A nanobody against an Activator of Hsp90 ATPase homologue 1/2-like protein

A tryptophan in a loop was the most distinctive residue of this site, lying among tyrosines and methionines, near helices that carried acidic side chains. The target was an Activator of Hsp90 ATPase homologue 1/2-like C-terminal domain-containing protein, and the binder was a nanobody.

Target sequence: MPVTNVTHDIDTRTIVINAEFEAPIQRIWQIYADPRQLEKVWGPPSCPATFVDHNFKPGGRANYYMTGPDGERYAGWWEIIAIYEPNSLEFIDGFSDDKLNPVDNMPTSRNVYTFVEKDGRTLATYVSTFETAEALQQVLDMGVIEGASSAINQIDELVRS

Starting nanobody: EVQLVESGGGLVQPGGSLRLSCAASGRTDSIYAMGWFRQAPGKGRELVASISLRSGSTYYPDSVEGRFTISRDNAKRMVYLQMNSLRAEDTAVYYCAAGHYFGLNMVYPYWGQGTQVTVSS

Predicted starting complex, target first:
């Protein structure tokens, strides 16, 4: 299994996931840098993701939606804070309405994804920080750790093919 | 692998009340939340209530807050929507949905067939 450790801390409002991929760092980086690859992992098979915008630079934005089996859309956005290719990506992720406008009554998270290459493999650390302890508890109650682990498993499947 | 069956829809006068029920069956170990959506003719599906199956925490949009209450009975695998002070604009097909987080977003892969609620005098 690619995930090696999962922790969360209510006091710091964080979730930390560590993973190891049997792939070089540039291959892992391209998952996030190429929206056509990101789409393959950002949604479950039952609700595939589509990235409408993916301006992959500091200050850039992404807009995406996942499409449910009856055509229902679950939309979100990124605000990209920093990119240090191929070692780190920092962005804010939040929810959008069906017109891709951000909504203000749903939690946002600040996310720092870091990657280090070791012997042809990639060590990844995914840190998500939430605005409040209540927001973190809400997403924990909705299975965010299990969902994030499943998304990491999809990355592993993609890079092994 | 998860089946959802709604019941309890019908015709009701403005100001009236109605209680919807949703029975879940199948492989429910993969769901973390259930919710009620509604769809009026020519409109998209709108979330009107959701509940965490782990904690019982609830969410309501402004349009129904104070009037609708979602609740659960985990032992019976049931989720309910109590709708009070109904208005003509609440007329819609109401769908039960079940889902979970994936990545940093919430998705609902499982849906019932819907139950009609009509509010008219």
């Amino acid at each position: 299994m690619p995930v090696t450790n999962v922790t969360h801390d209510i006091d710091t409002r964080t979730i930390v996931i560590n993973a190891e991929f049997e792939a070089p760092i540039q291959r892992i980086w391209q998952i996030y840098a190429d929206p056509r690859q990101l789409e393959k992992v950002w949604g479950p098979p039952s609700c595939p993701a589509t990235f409408v915008d993916h301006n992959f630079k500091p200050g850039g934005r992404a807009n995406y939606y996942m499409t449910g089996p009856d055509g229902e859309r679950y939309a979100g956005w990124w605000e990209i804070i920093a990119i240090y290719e191929p070692n780190s990506l920092e962005f804010i992720d939040g929810f959008s309405d069906d017109k891709l406008n951000p909504v203000d009554n749903m939690p946002t998270s600040r996310n720092v994804y870091t990657f280090v290459e070791k012997d042809g493999r990639t060590l990844a650390t995914y840190v998500s920080t939430f605005e409040t302890a209540e927001a973190l508890q809400q997403v924990l109650d909705m299975g965010v750790i299990e969902g994030a682990s499943s998304a990491i498993n999809q990355i592993d499947e993609l890079v092994r093919s | 692998e998860v089946q959802l069956v709604e019941s309890g829809g019908g015709l009701v006068q403005p100001g009236g009340s109605l209680r919807l029920s949703c029975a879940a069956s199948g492989r429910t170990d993969s769901i973390y939340a259930m919710g009620w959506f509604r769809q009026a003719p020519g409109k998209g599906r709108e979330l009107v209530a959701s509940i965490s199956l782990r904690s019982g925490s609830t969410y309501y949009p402004d349009s129904v807050e104070g009037r609708f209450t979602i609740s659960r009975d985990n032992a019976k695998r049931m989720v309910y929507l109590q709708m009070n002070s109904l208005r003509a604009e609440d007329t819609a097909v109401y769908y039960c949905a079940a889902g979970h987080y994936f990545g940093l977003n919430m998705v609902y892969p499982y849906w019932g067939q819907g139950t009609q609620v009509t509010v008219s005098s």

Every structure here was computed, and every statement about binding was inferred from those models, never measured. Numbering runs sequentially along each chain, without an antibody scheme.

At the start, the binder's CDR3 lay against that tryptophan, W42, and the target's Y64, M66 and Y74, while CDR1 and CDR2 met target residues D141, M142 and E146. A script chose the mutations, all in the binder, and each candidate was compared with the running best.

We began with L53T in CDR2, which was predicted to bind more tightly. Neither leucine nor threonine made steady contact with the target. The binder's M106 newly packed on the target's M142, but the contacts offered no direct explanation. This candidate became the running best.

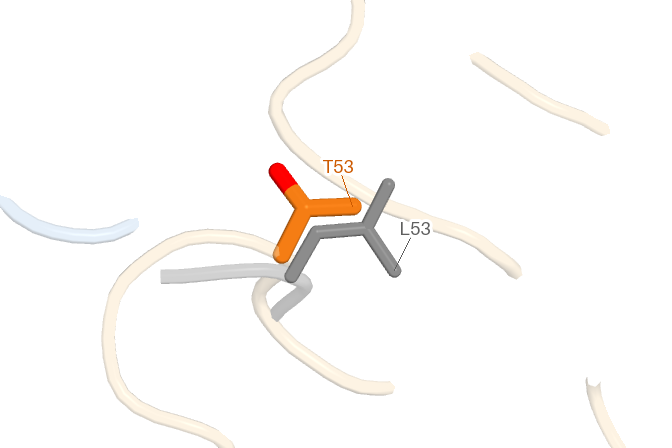
L53T with no target residue near enough to draw; close-ups show old side chains in gray, new ones in orange and target residues in blue. These views use one predicted model apiece and draw its polar contacts as dashes; the description keeps to bonds found in a majority of the models.

G103A, in CDR3, came out ahead in the prediction and was carried forward. Glycine had offered only a backbone hydrogen bond to the target's G147. Alanine kept it, added one to A148 and packed on W42. Its methyl group probably filled a small space and may have steadied the loop.

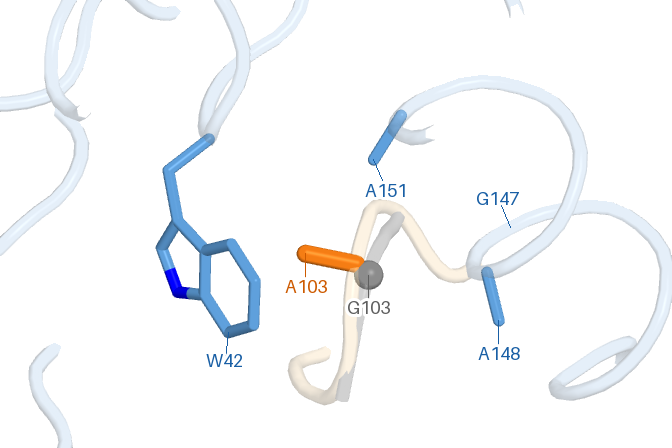
G103A with target residues W42, G147, A148 and A151.

The CDR3 combination H100R+A103G+M106Y+V107F was a large predicted loss. Arginine gave up the histidine's contact with target P44, and glycine surrendered the packing on W42. Tyrosine still met the target's M142, while phenylalanine added P44 to the valine's partners. Undoing the helpful alanine probably contributed, but the other mutations could have shared the blame.

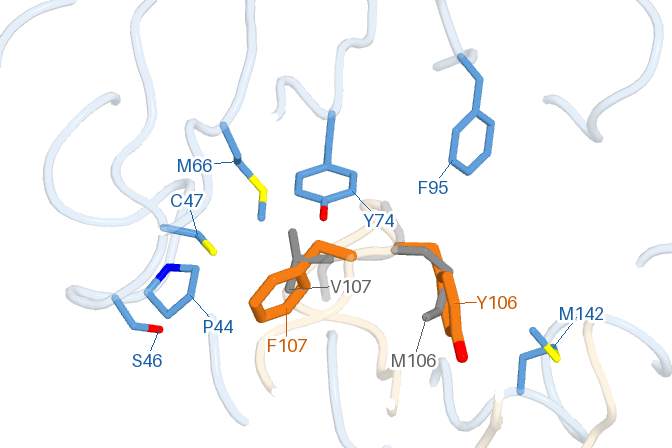
V107F and M106Y with target residues including P44, C47, M66, Y74 and M142.

V107I, also in CDR3, was predicted to be harmless but no improvement. Isoleucine kept the valine's packing on target C47, M66 and Y74 and also reached P44. This hydrophobic patch apparently had room for another carbon without rewarding it, and valine stayed.

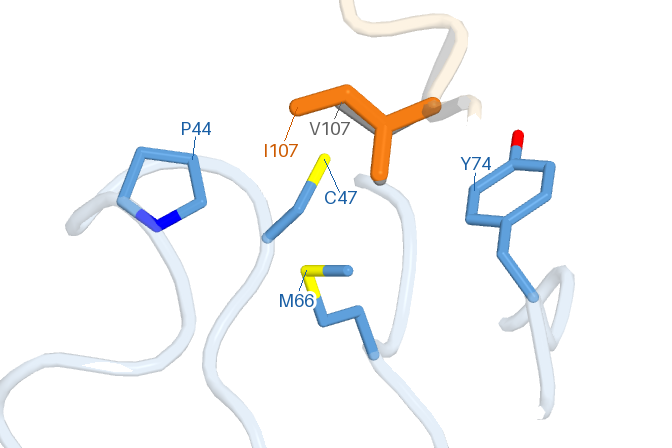
V107I with target residues P44, C47, M66 and Y74.

With P109N, near the end of CDR3, the nanobody was predicted to bind much more weakly. Proline had only grazed the target's S46, C47 and P69, whereas asparagine hydrogen-bonded to S46. A new bond was therefore no guarantee of progress. Proline's ring restricts the backbone, and its value may have lain in shaping the loop.

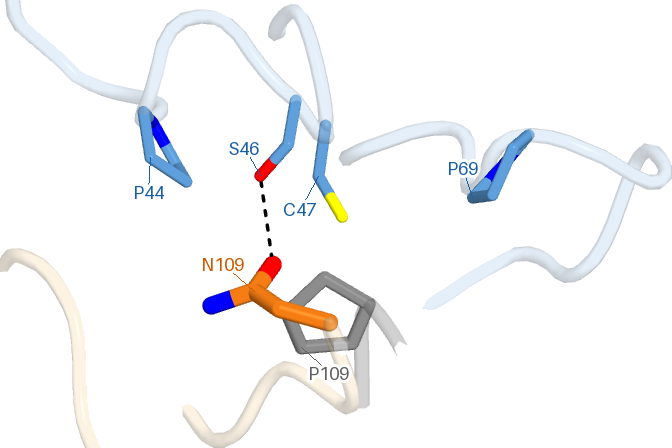
P109N with target residues P44, S46, C47 and P69.

F102L in CDR3 fell behind in the prediction. Phenylalanine had bridged the target's W42, G43 and P44 and the helical S150, A151 and Q154. Leucine packed on P44, C47 and M66 instead, leaving the tryptophan and the helix. Spanning the two seemed to need a broad, flat ring.

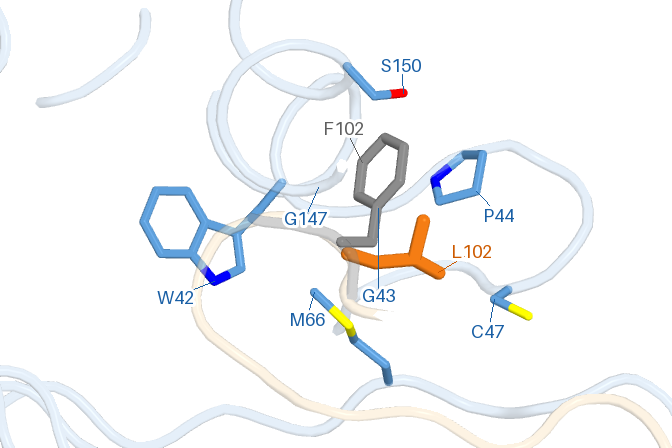
F102L with target residues including W42, P44, C47, M66 and S150.

Y32N in CDR1 made no real difference to the prediction and was not kept. Tyrosine had packed on target M142, G143 and E146, while the shorter asparagine only brushed the first two. Either the ring contributed little, or new contacts from the binder's S57 and Y59 compensated.

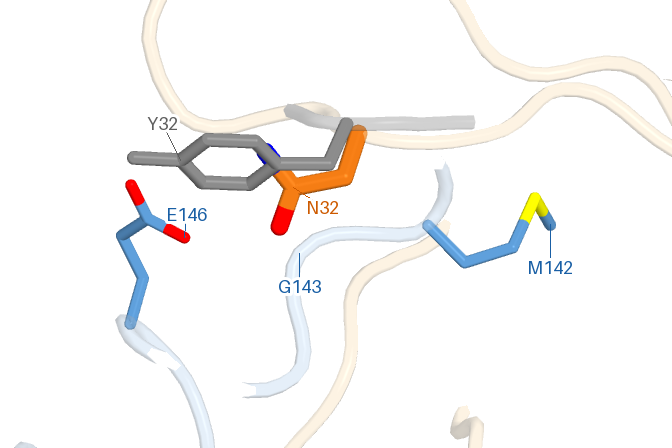
Y32N with target residues M142, G143 and E146.

R54F in CDR2 was predicted to be harmful. Arginine had formed a salt bridge with the target's E146 and a hydrogen bond to the backbone of L140. Phenylalanine could do neither and hardly reached D141. A hydrophobic ring probably suited this acidic area poorly, although V107I had lost the same bonds at no predicted cost.

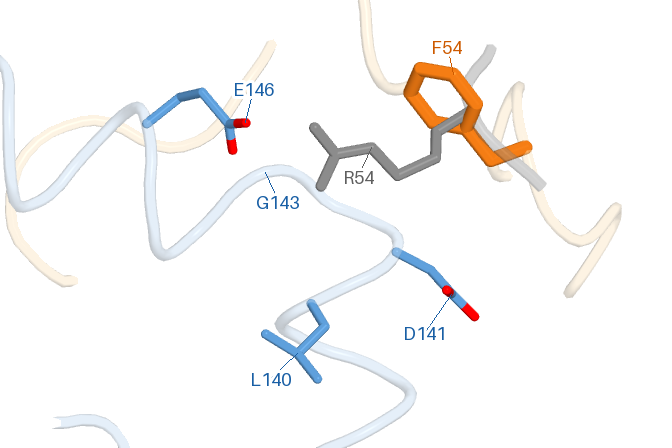
R54F with target residues L140, D141, G143 and E146.

Back in CDR3, A103L gave a predicted loss. Leucine packed on the target's W42 and A151, but the alanine's backbone hydrogen bonds to G147 and A148 disappeared. Together with the glycine result, this suggested a space that fitted a methyl group, with greater bulk pushing the backbone off the helix.

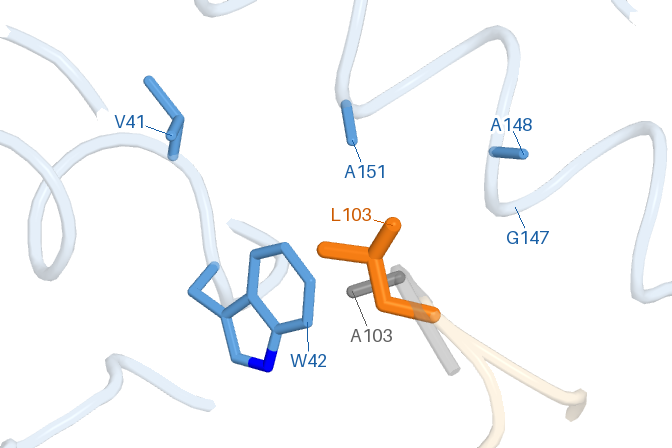
A103L with target residues V41, W42, G147, A148 and A151.

The candidate with N105V in CDR3 was predicted to bind more weakly. Asparagine had hydrogen-bonded to the target's Y64 and the backbone of A75 while packing on F95. Valine packed on Y64, M66 and F95 but supplied neither bond. Despite the hydrophobic surroundings, this spot appeared to need a polar partner.

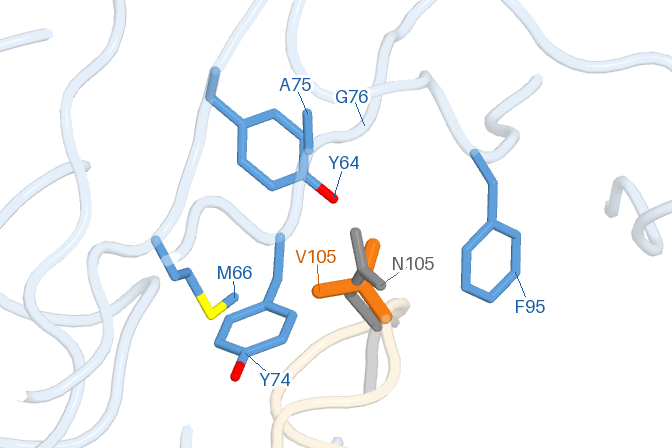
N105V with target residues including Y64, M66, A75 and F95.

S52R in CDR2 came out far behind in the prediction. Serine had sat against the target's D141 and hydrogen-bonded to its backbone. Arginine packed on M142 instead, and the binder's S57 also lost its bond to D141. Charge favored an arginine near an aspartate, but this one was probably too long to let the loop sit close.

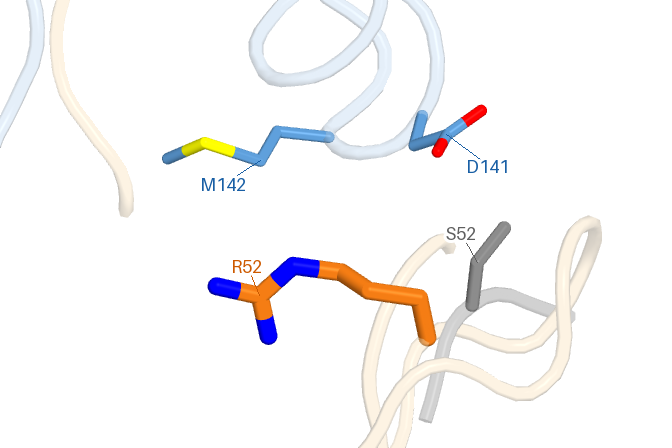
S52R with target residues D141 and M142.

For S50I, at the base of CDR2, the prediction was about level. Isoleucine packed on the target's M142, which serine had scarcely reached, while the binder's R54 lost its bonds to L140 and E146. The extra hydrophobic contact brought no evident net benefit, so serine remained.

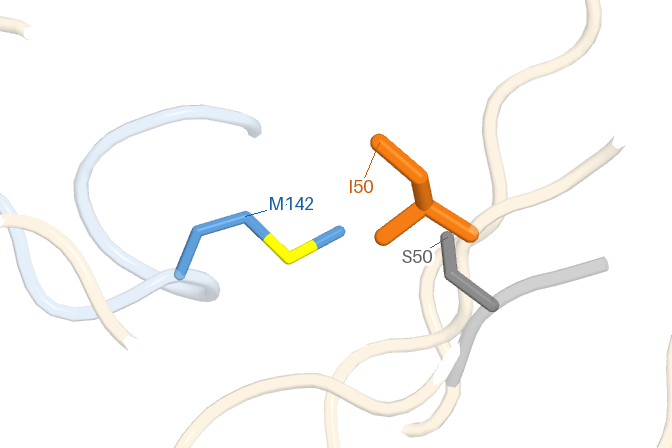
S50I with target residue M142.

S52H+L104I+V107P+Y108W, spanning CDR2 and CDR3, was predicted to be very harmful. The original serine had bonded to target D141, the leucine had packed on W42, F91 and D93, the valine on C47, M66 and Y74, and the tyrosine had held Y74 through packing and a backbone hydrogen bond. The candidate could not be placed reliably on the target, so its new contacts were unknown and no single mutation could be blamed.

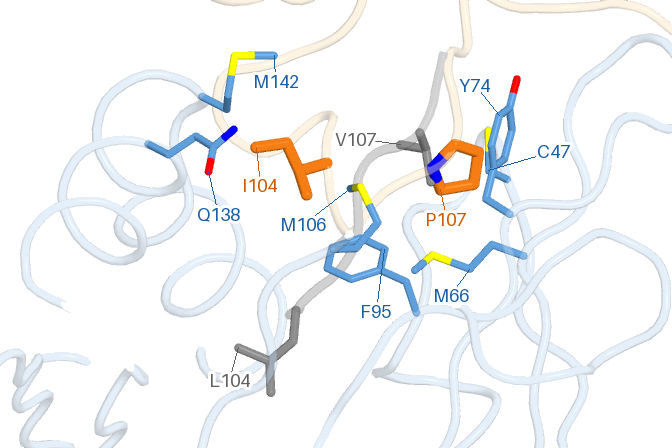
L104I and V107P laid onto the earlier design's pose, with target residues including C47, M66, Y74 and F95.

P109K in CDR3 was a predicted loss. Lysine made no lasting contact where proline had lightly touched the target's S46, C47 and P69. Both replacements had now fared worse despite their different chemistry, which supported a structural role for the proline.

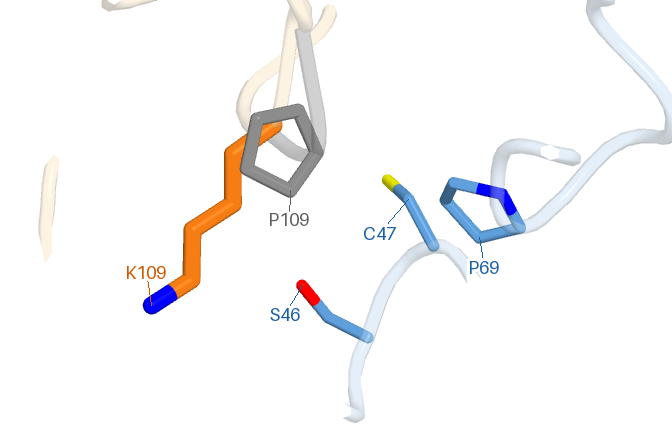
P109K with target residues S46, C47 and P69.

Y32W+S52G+T53L+S55R, across CDR1 and CDR2, was predicted to bind more tightly and became the running best. Tryptophan kept the tyrosine's packing on target M142, G143 and E146. Glycine gave up the serine's bond to D141, and the restored leucine only grazed that residue. At position 55, a backbone hydrogen bond to D141 replaced the serine's side-chain bond.

The backbones of the binder's R54 and G56 now bonded to D141 too, although R54 lost its salt bridge. Glycine may have let the loop wrap around the aspartate, but no mutation could be credited alone.

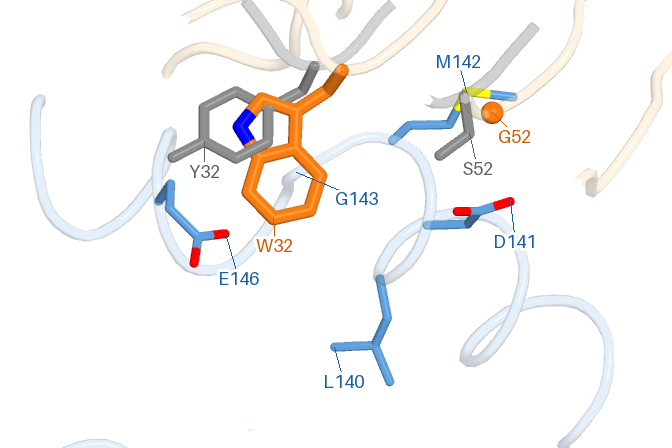
Y32W and S52G with target residues L140, D141, M142, G143 and E146.

R55L in CDR2 left the prediction essentially unchanged. Like arginine, leucine packed on the target's D141 and bonded to it through the backbone. The positive charge therefore seemed dispensable here, though arginine was retained.

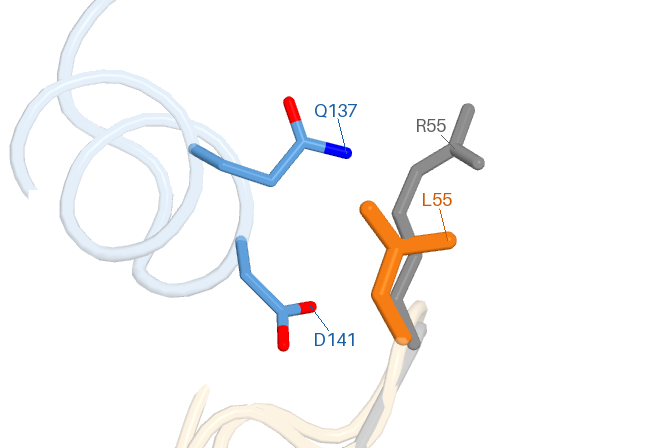
R55L with target residues Q137 and D141.

The best design overall carried Y32W+S52G+S55R+G103A, with position 53 back at leucine. It came out far ahead of the start in the prediction, and its interface was modelled with confidence.

Final nanobody: EVQLVESGGGLVQPGGSLRLSCAASGRTDSIWAMGWFRQAPGKGRELVASIGLRRGSTYYPDSVEGRFTISRDNAKRMVYLQMNSLRAEDTAVYYCAAGHYFALNMVYPYWGQGTQVTVSS

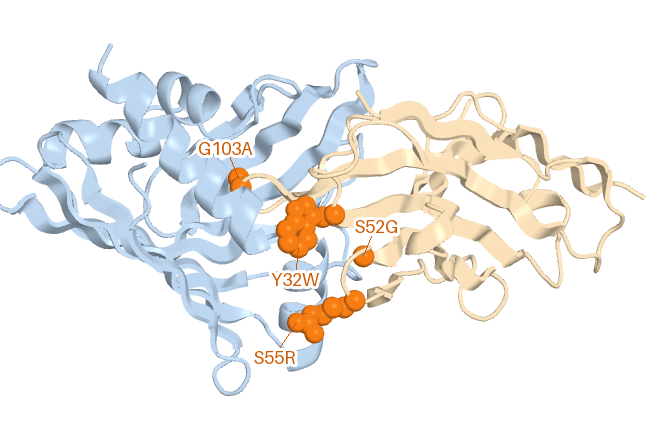
The whole final complex, with the target in pale blue, the binder in pale orange and side chains that differ from the start as orange spheres.

So what did this target want? The predictions favored a CDR3 with an aromatic ring at 102 and an alanine at 103 against the target's W42 and the nearby helix, an asparagine at 105 to bond with target Y64 and A75, valine or isoleucine at 107, and proline at 109. The binder's Y101, L104 and Y108 also packed at the interface, though none was varied alone.

In CDR2, the predictions favored a small residue at 52 and a backbone gathered around the target's D141. Arginine was preferred to phenylalanine at 54, even though the best design lacked its salt bridge, while binder positions 32, 50 and 55 tolerated quite different side chains. The changes they argued against were added bulk at 52 or 103, removal of the rings at 102 or 109, and hydrophobic replacements at 54 or 105.